A tryptophan on a β-strand marked this site on the minor tail protein from Caudoviricetes, with arginines and small hydrophobic residues nearby. The binder was a 64-residue miniprotein.

Target sequence: MAYNRPNIVSGVTRATKAFFDNLLDGIDEGIAGDGTVELGYAGSSAQQVVTSGDPTALDGCSITFATTDRPALVVARIPLLYAGGDVTGVIEISDGTNVRSSVMTVRGNYGCGEVAMRVPAGTASRTYTMRAWRAVGSANLEITPENPPSVRSIQAIEV

Starting binder: MRVVLDLAGLSEAEQREIMRGLVEAYPNYERIFLSASDDGVSIEFPEDDDIEVPDFLLELVARR

Predicted complex (target, then binder):
Amino acid sequence: MAYNRPNIVSGVTRATKAFFDNLLDGIDEGIAGDGTVELGYAGSSAQQVVTSGDPTALDGCSITFATTDRPALVVARIPLLYAGGDVTGVIEISDGTNVRSSVMTVRGNYGCGEVAMRVPAGTASRTYTMRAWRAVGSANLEITPENPPSVRSIQAIEV
Amino acid sequence: MRVVLDLAGLSEAEQREIMRGLVEAYPNYERIFLSASDDGVSIEFPEDDDIEVPDFLLELVARR
């Protein structure tokens, strides 16, 4: 991805088509190079009911990637969950060794959850799995219920 | 507020009990974060500077 900037010398460098095509390529590359790089994405809209105090892997929500020269941010999202009573769930990302978790508190209504994990540059390929479990309360955590529909996801982007 | 605990080598079950204890100690907080690895545990309470560290955590650290 190395753009070769032309050496512009006053009174010497000619304004040719090739010269301007190269400048336009450099501008296009600069604009594209500021874009987000996605290293992985997985998601599901299928309802999944979590009742366990032990982590339950959320179906369709794992990604595998490595980092090289830049770190990544892994973001796990449950945009909608339902519980018929008071409950506190936990949403987490696990790579088998490292865990990043956060709470999802629901009081007999709809809730949501999100958590992010930073992955350092130079990290070998690992599988990052979104998991959930019930910390307090006895209501079922209905993850991404069918009505209204929503999509739970785990995504990795370079930062 | 971020609290870093010198609690290396915790099992997954121990990590979950820490999170469960935090949830029970702070039932009205919607933003509690826990990070765990072989090197230790960090806990984040981004909403309140006046949070006291729960006694169960102080006891856990003291046992190590």

Every structure and binding effect here was a model's prediction, presumably a reasonable guess but never a measurement.

At the start, the binder's first helix laid R16 and M19 against that tryptophan, target W133, while its second strand paired with the target backbone around S101. Each trial altered the parent sequence, meaning the best design up to that point.

In the first trial, the V4E variant probably bound the target far better. Neither valine nor glutamate at this first-strand position kept a steady target contact, so the effect appeared indirect. The binder shifted, and its E12 gained a salt bridge to target R100. V4E joined the parent sequence.

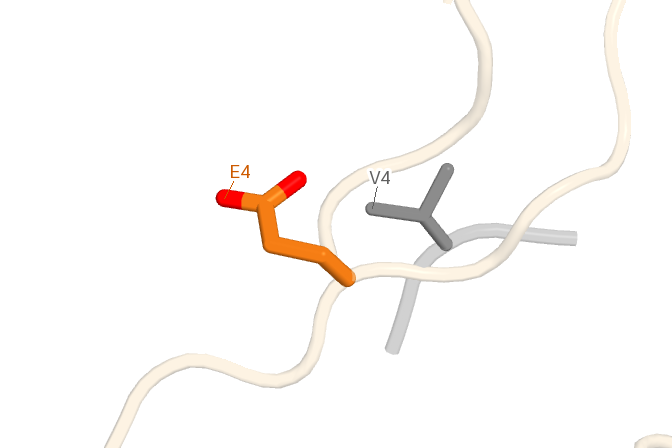
V4E, with no target residue near enough to draw; close-ups show old side chains in gray, new ones in orange and target residues in blue. The close-ups each come from a single predicted structure, whose polar contacts are dashed; the discussion ignores those that don't recur across predictions.

When E12V was made, predicted binding became much worse. The helix glutamate had formed salt bridges with target R100 and R131, which valine could not do, and the model found no reliable placement for the variant.

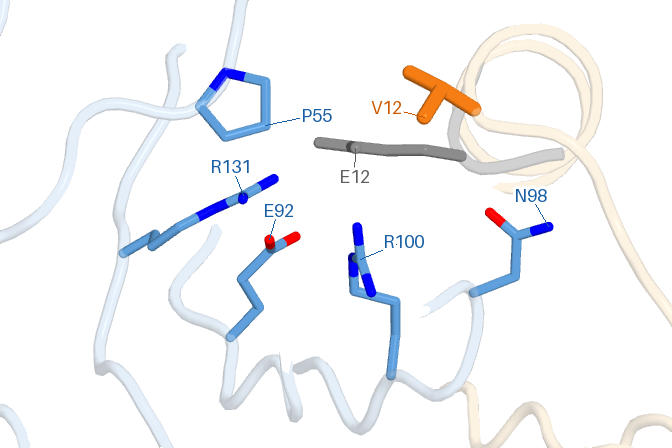
E12V overlaid on the parent pose, near target R100 and R131.

The E12K, R16E mutant was expected to bind far less avidly than the parent sequence, and its position on the target was uncertain. Both charge reversals plausibly hurt: lysine would face target arginines, and glutamate would face target D54, formerly the salt-bridge partner of binder R16.

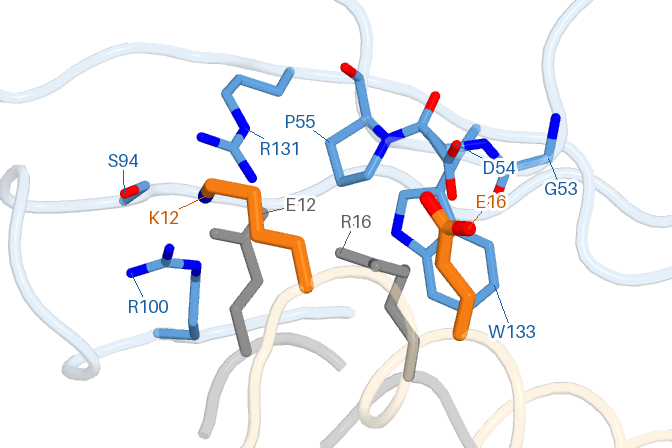
E12K and R16E overlaid on the parent pose, near target D54, R100 and R131.

E12S greatly weakened modelled binding. Serine held no lasting contact, and the binder shifted. Although polar, its small hydroxyl side chain apparently could not replace the carboxylate between the target's arginines.

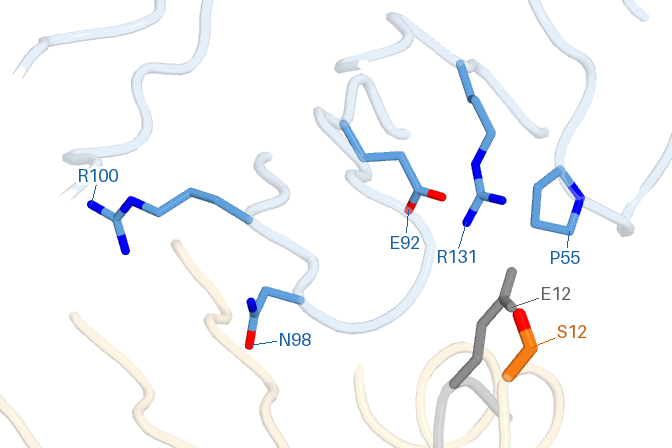
E12S near target E92, R100 and R131.

R20F and S35F, applied together, yielded a much looser predicted binder. Binder F20 still lay against target W133 and A135 but lacked arginine's hydrogen bonds to the backbone of G53 and A135. On the binder's strand, F35 traded a hydrogen bond with target S101 for packing against R100 and M117. The pose moved, and either substitution could have been responsible.

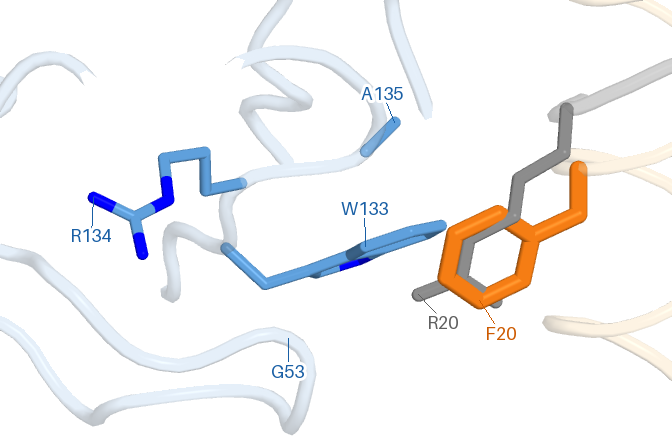
R20F beside target G53, W133 and A135.

The next trial tried S35Q with A36S, and binding dropped, per the model. Glutamine lost the hydrogen bond to target S101 and only grazed V99 and R100. The backbone partner of binder residue 36 changed from target R100 to V99, suggesting that the strand pairing had slipped, and binder E12 lost its bridge to R100.

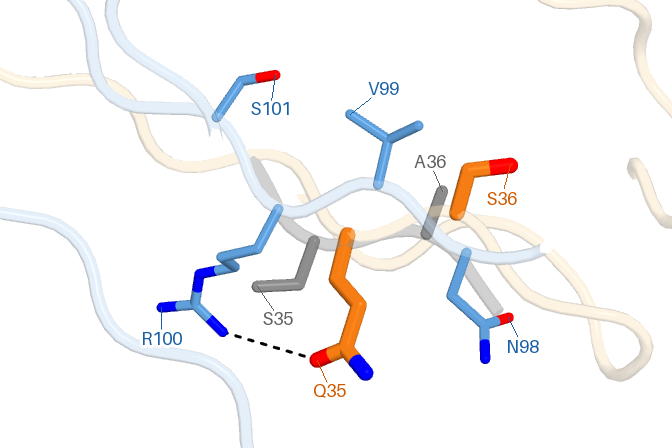
S35Q and A36S beside target V99, R100 and S101.

The R16Y variant probably bound far worse. Arginine had paired with target D54 while resting against P55 and W133; with tyrosine, no dependable complex emerged. A rigid ring may have fitted that space poorly.

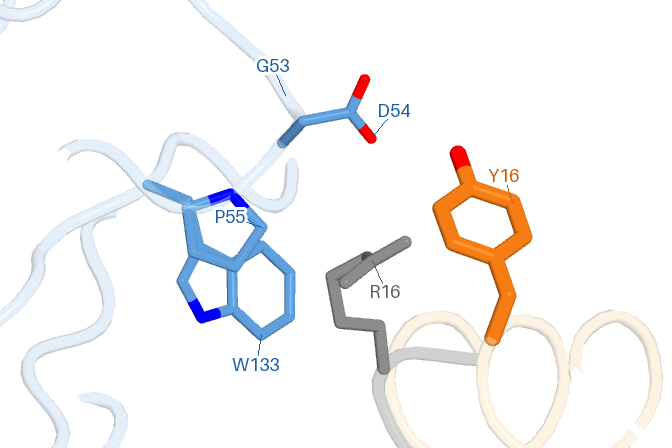
R16Y overlaid on the parent pose, near target D54, P55 and W133.

With L10A and F33Y, the binder was predicted to bind about equally well. Loop residue 10 went from a backbone hydrogen bond with target N98 to a glancing contact, while tyrosine covered target V103 as phenylalanine had. The parent sequence was kept.

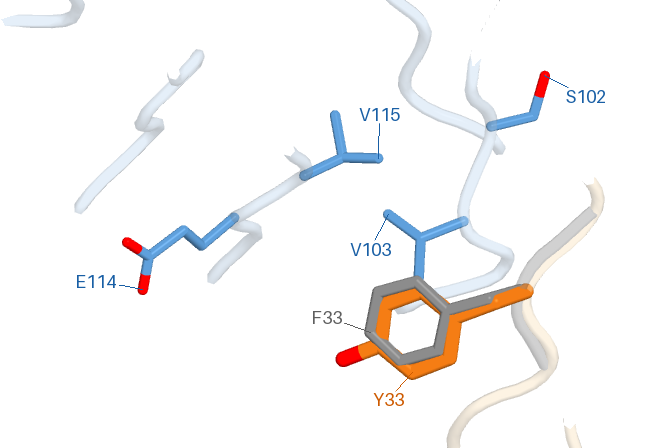
F33Y from the double substitution, beside target V103 and E114.

The lone F33Y mutant was likewise expected to bind much as the parent sequence did. The ring still met target V103, so the added hydroxyl seemed immaterial. Comparison with the previous trial suggested that L10A had also cost little.

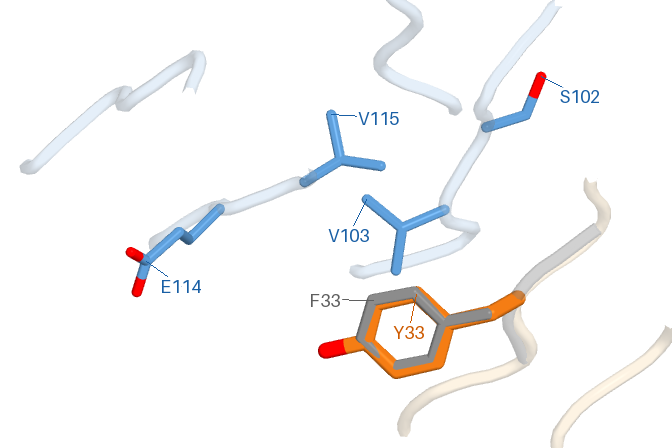
F33Y alone, beside target V103 and E114.

V23T with L34F sharply weakened predicted binding. The helix valine had nestled among target T88, M104 and V136, whereas the more polar threonine retained only T88. The backbone of binder residue 34 switched partners from target S102 to S101. Lost hydrophobic contact, altered strand pairing or both could have explained the decline.

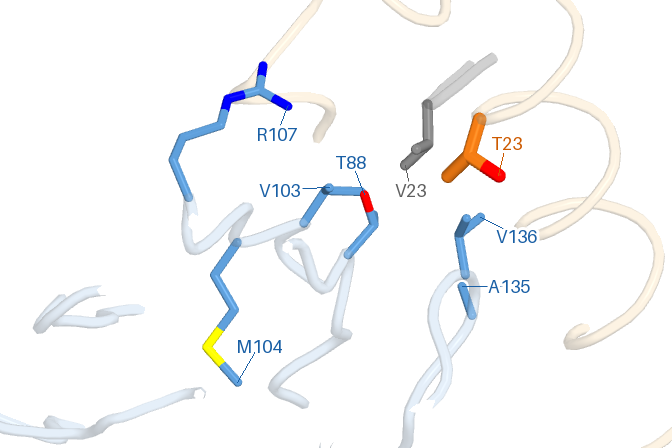
V23T near target T88, M104 and V136.

R31V and L34T yielded a far looser binder in the model, with no trustworthy pose. Binder R31 had donated a hydrogen bond to the backbone of target C112, which a valine side chain could not supply. L34 had paired with target S102 through its backbone, so the contacts did not explain what threonine might have disturbed.

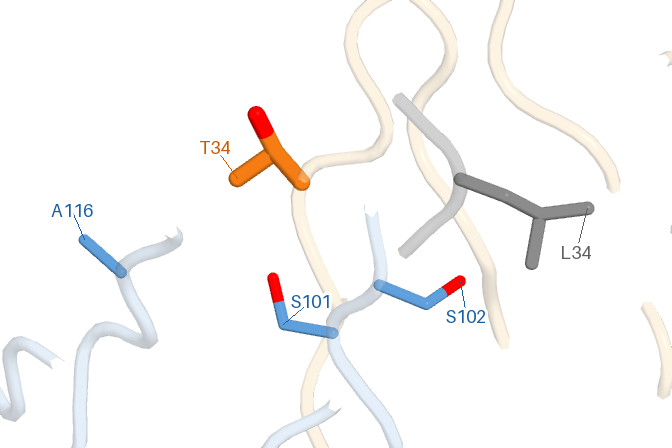
L34T overlaid on the parent pose, near target S101, S102 and A116.

Another trial tried R16N with S35Q, and computed binding rose. Asparagine gave up the salt bridge to target D54, stayed against P55 and W133, and hydrogen-bonded to R100. Binder Q35 leaned against target S101. Target R100 also gained hydrogen bonds from binder Q15 and the E12 backbone, while losing its salt bridge to E12. A neutral amide may have suited that arginine better than another positive charge, but neither substitution was tested alone. Both entered the parent sequence.

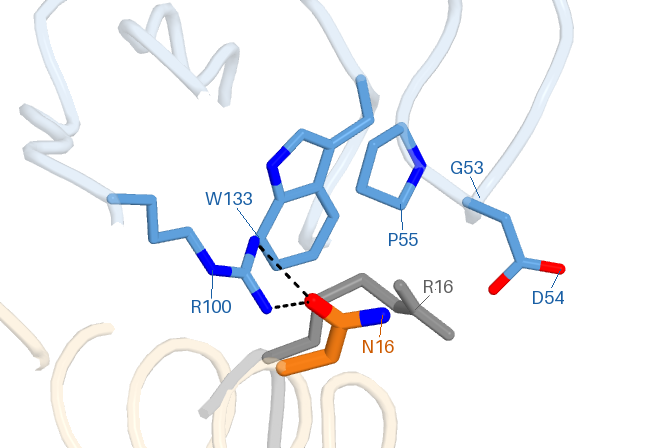
R16N among target D54, P55, R100 and W133.

The R20V, P27A variant probably bound far worse, and could not be placed with confidence. Binder R20 had by now combined a salt bridge to target D54, hydrogen bonds to the G53 and A135 backbone, and contact with W133. Loop residue P27 had merely brushed target R107, making the arginine's loss the likelier cause, though an unproven one.

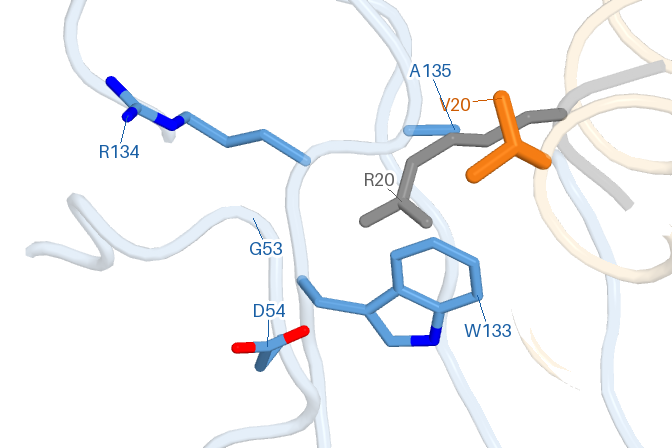
R20V overlaid on the parent pose, near target D54, W133 and A135.

When E12Q was made, predicted binding stayed about the same. Glutamine replaced the salt bridge to target R131 with a hydrogen bond and kept the backbone bond to R100. In this background, accepting a hydrogen bond seemed sufficient without a negative charge. The parent sequence retained glutamate.

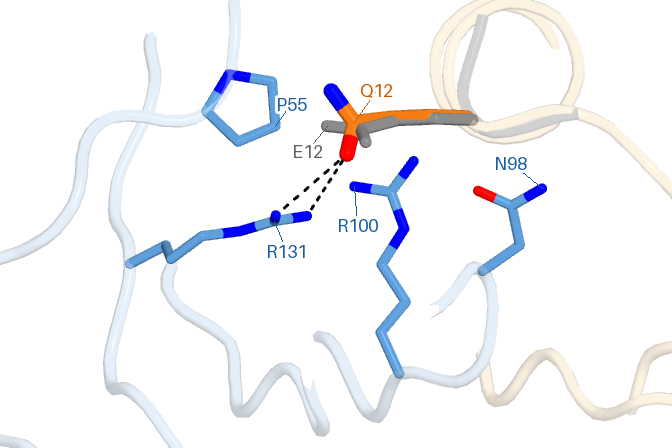
E12Q beside target R100 and R131.

The E12F, Q15D mutant was expected to bind far less avidly, and the model settled on no convincing arrangement. Phenylalanine offered target R131 no hydrogen-bond acceptor. Aspartate was shorter than binder Q15 and lacked the amide that had bonded to the backbone of target N98. Their separate effects remained unknown.

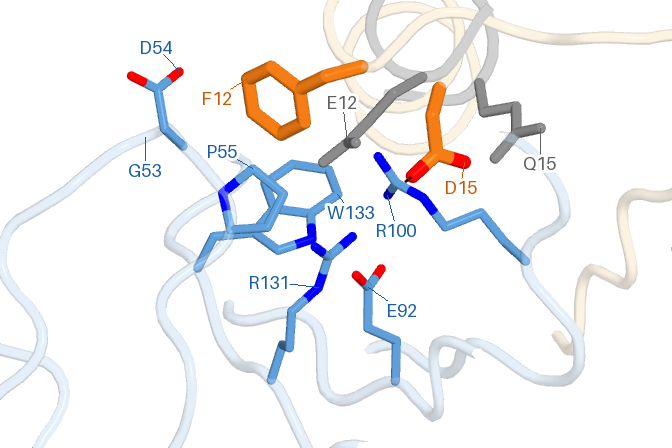
E12F and Q15D overlaid on the parent pose, near target R100, R131 and W133.

E12D with Y26F strengthened predicted binding. Aspartate formed salt bridges with both target R100 and R131, where glutamate had bridged only R131 in this parent sequence. Loop residue 26 kept its backbone hydrogen bond to target R107. The shorter acid offered a plausible explanation, although no trial separated the substitutions. Both were kept.

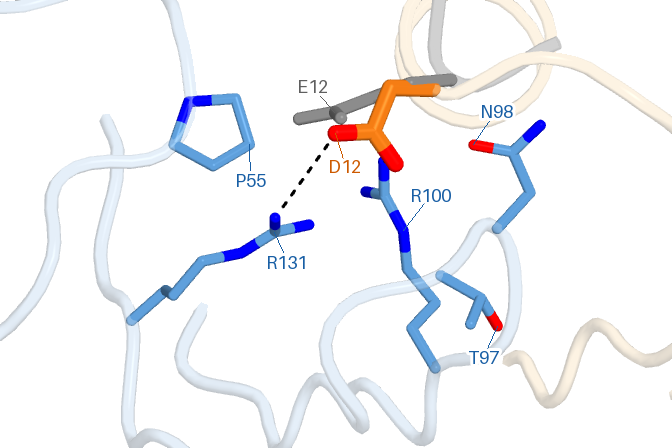
E12D beside target R100 and R131.

This last variant, carrying V4E, E12D, R16N, Y26F and S35Q, was the best overall. It had a confidently modelled interface and was predicted to bind far better than the start.

Final binder: MRVELDLAGLSDAEQNEIMRGLVEAFPNYERIFLQASDDGVSIEFPEDDDIEVPDFLLELVARR

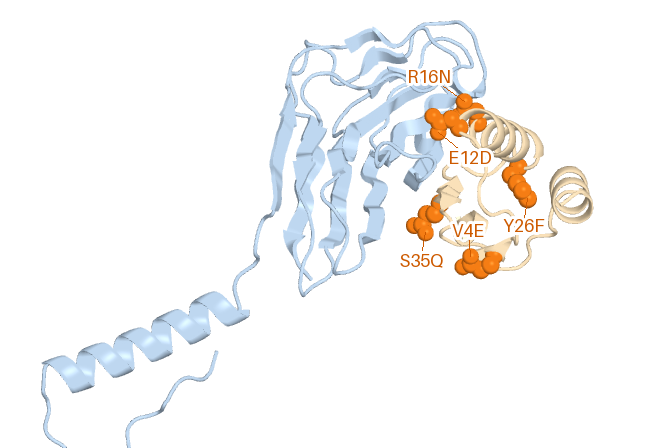
The final complex, with the target pale blue, the binder pale orange and side chains changed from the start as orange spheres.

Overall, the predictions favored a helix that satisfied target R100 and R131, with an acid at binder position 12, or glutamine as a substitute, and amides at 15 and 16. Around target W133, they favored retaining binder M19 for hydrophobic contact and R20 for its reach to target D54 and the nearby backbone. Binder V23 supplied a small hydrophobic side chain against target T88 and M104. Binder I32, L34 and A36 paired their backbones with target M104, S102 and R100, while either phenylalanine or tyrosine served at 33. Glutamate was preferred to valine at binder position 4, despite lying outside the interface.

The predictions argued against valine or serine at binder position 12 and tyrosine at 16. With less certainty, because the substitutions came in pairs, they also discouraged reversing the charges at 12 and 16, putting phenylalanine at 12, and replacing R20 or L34.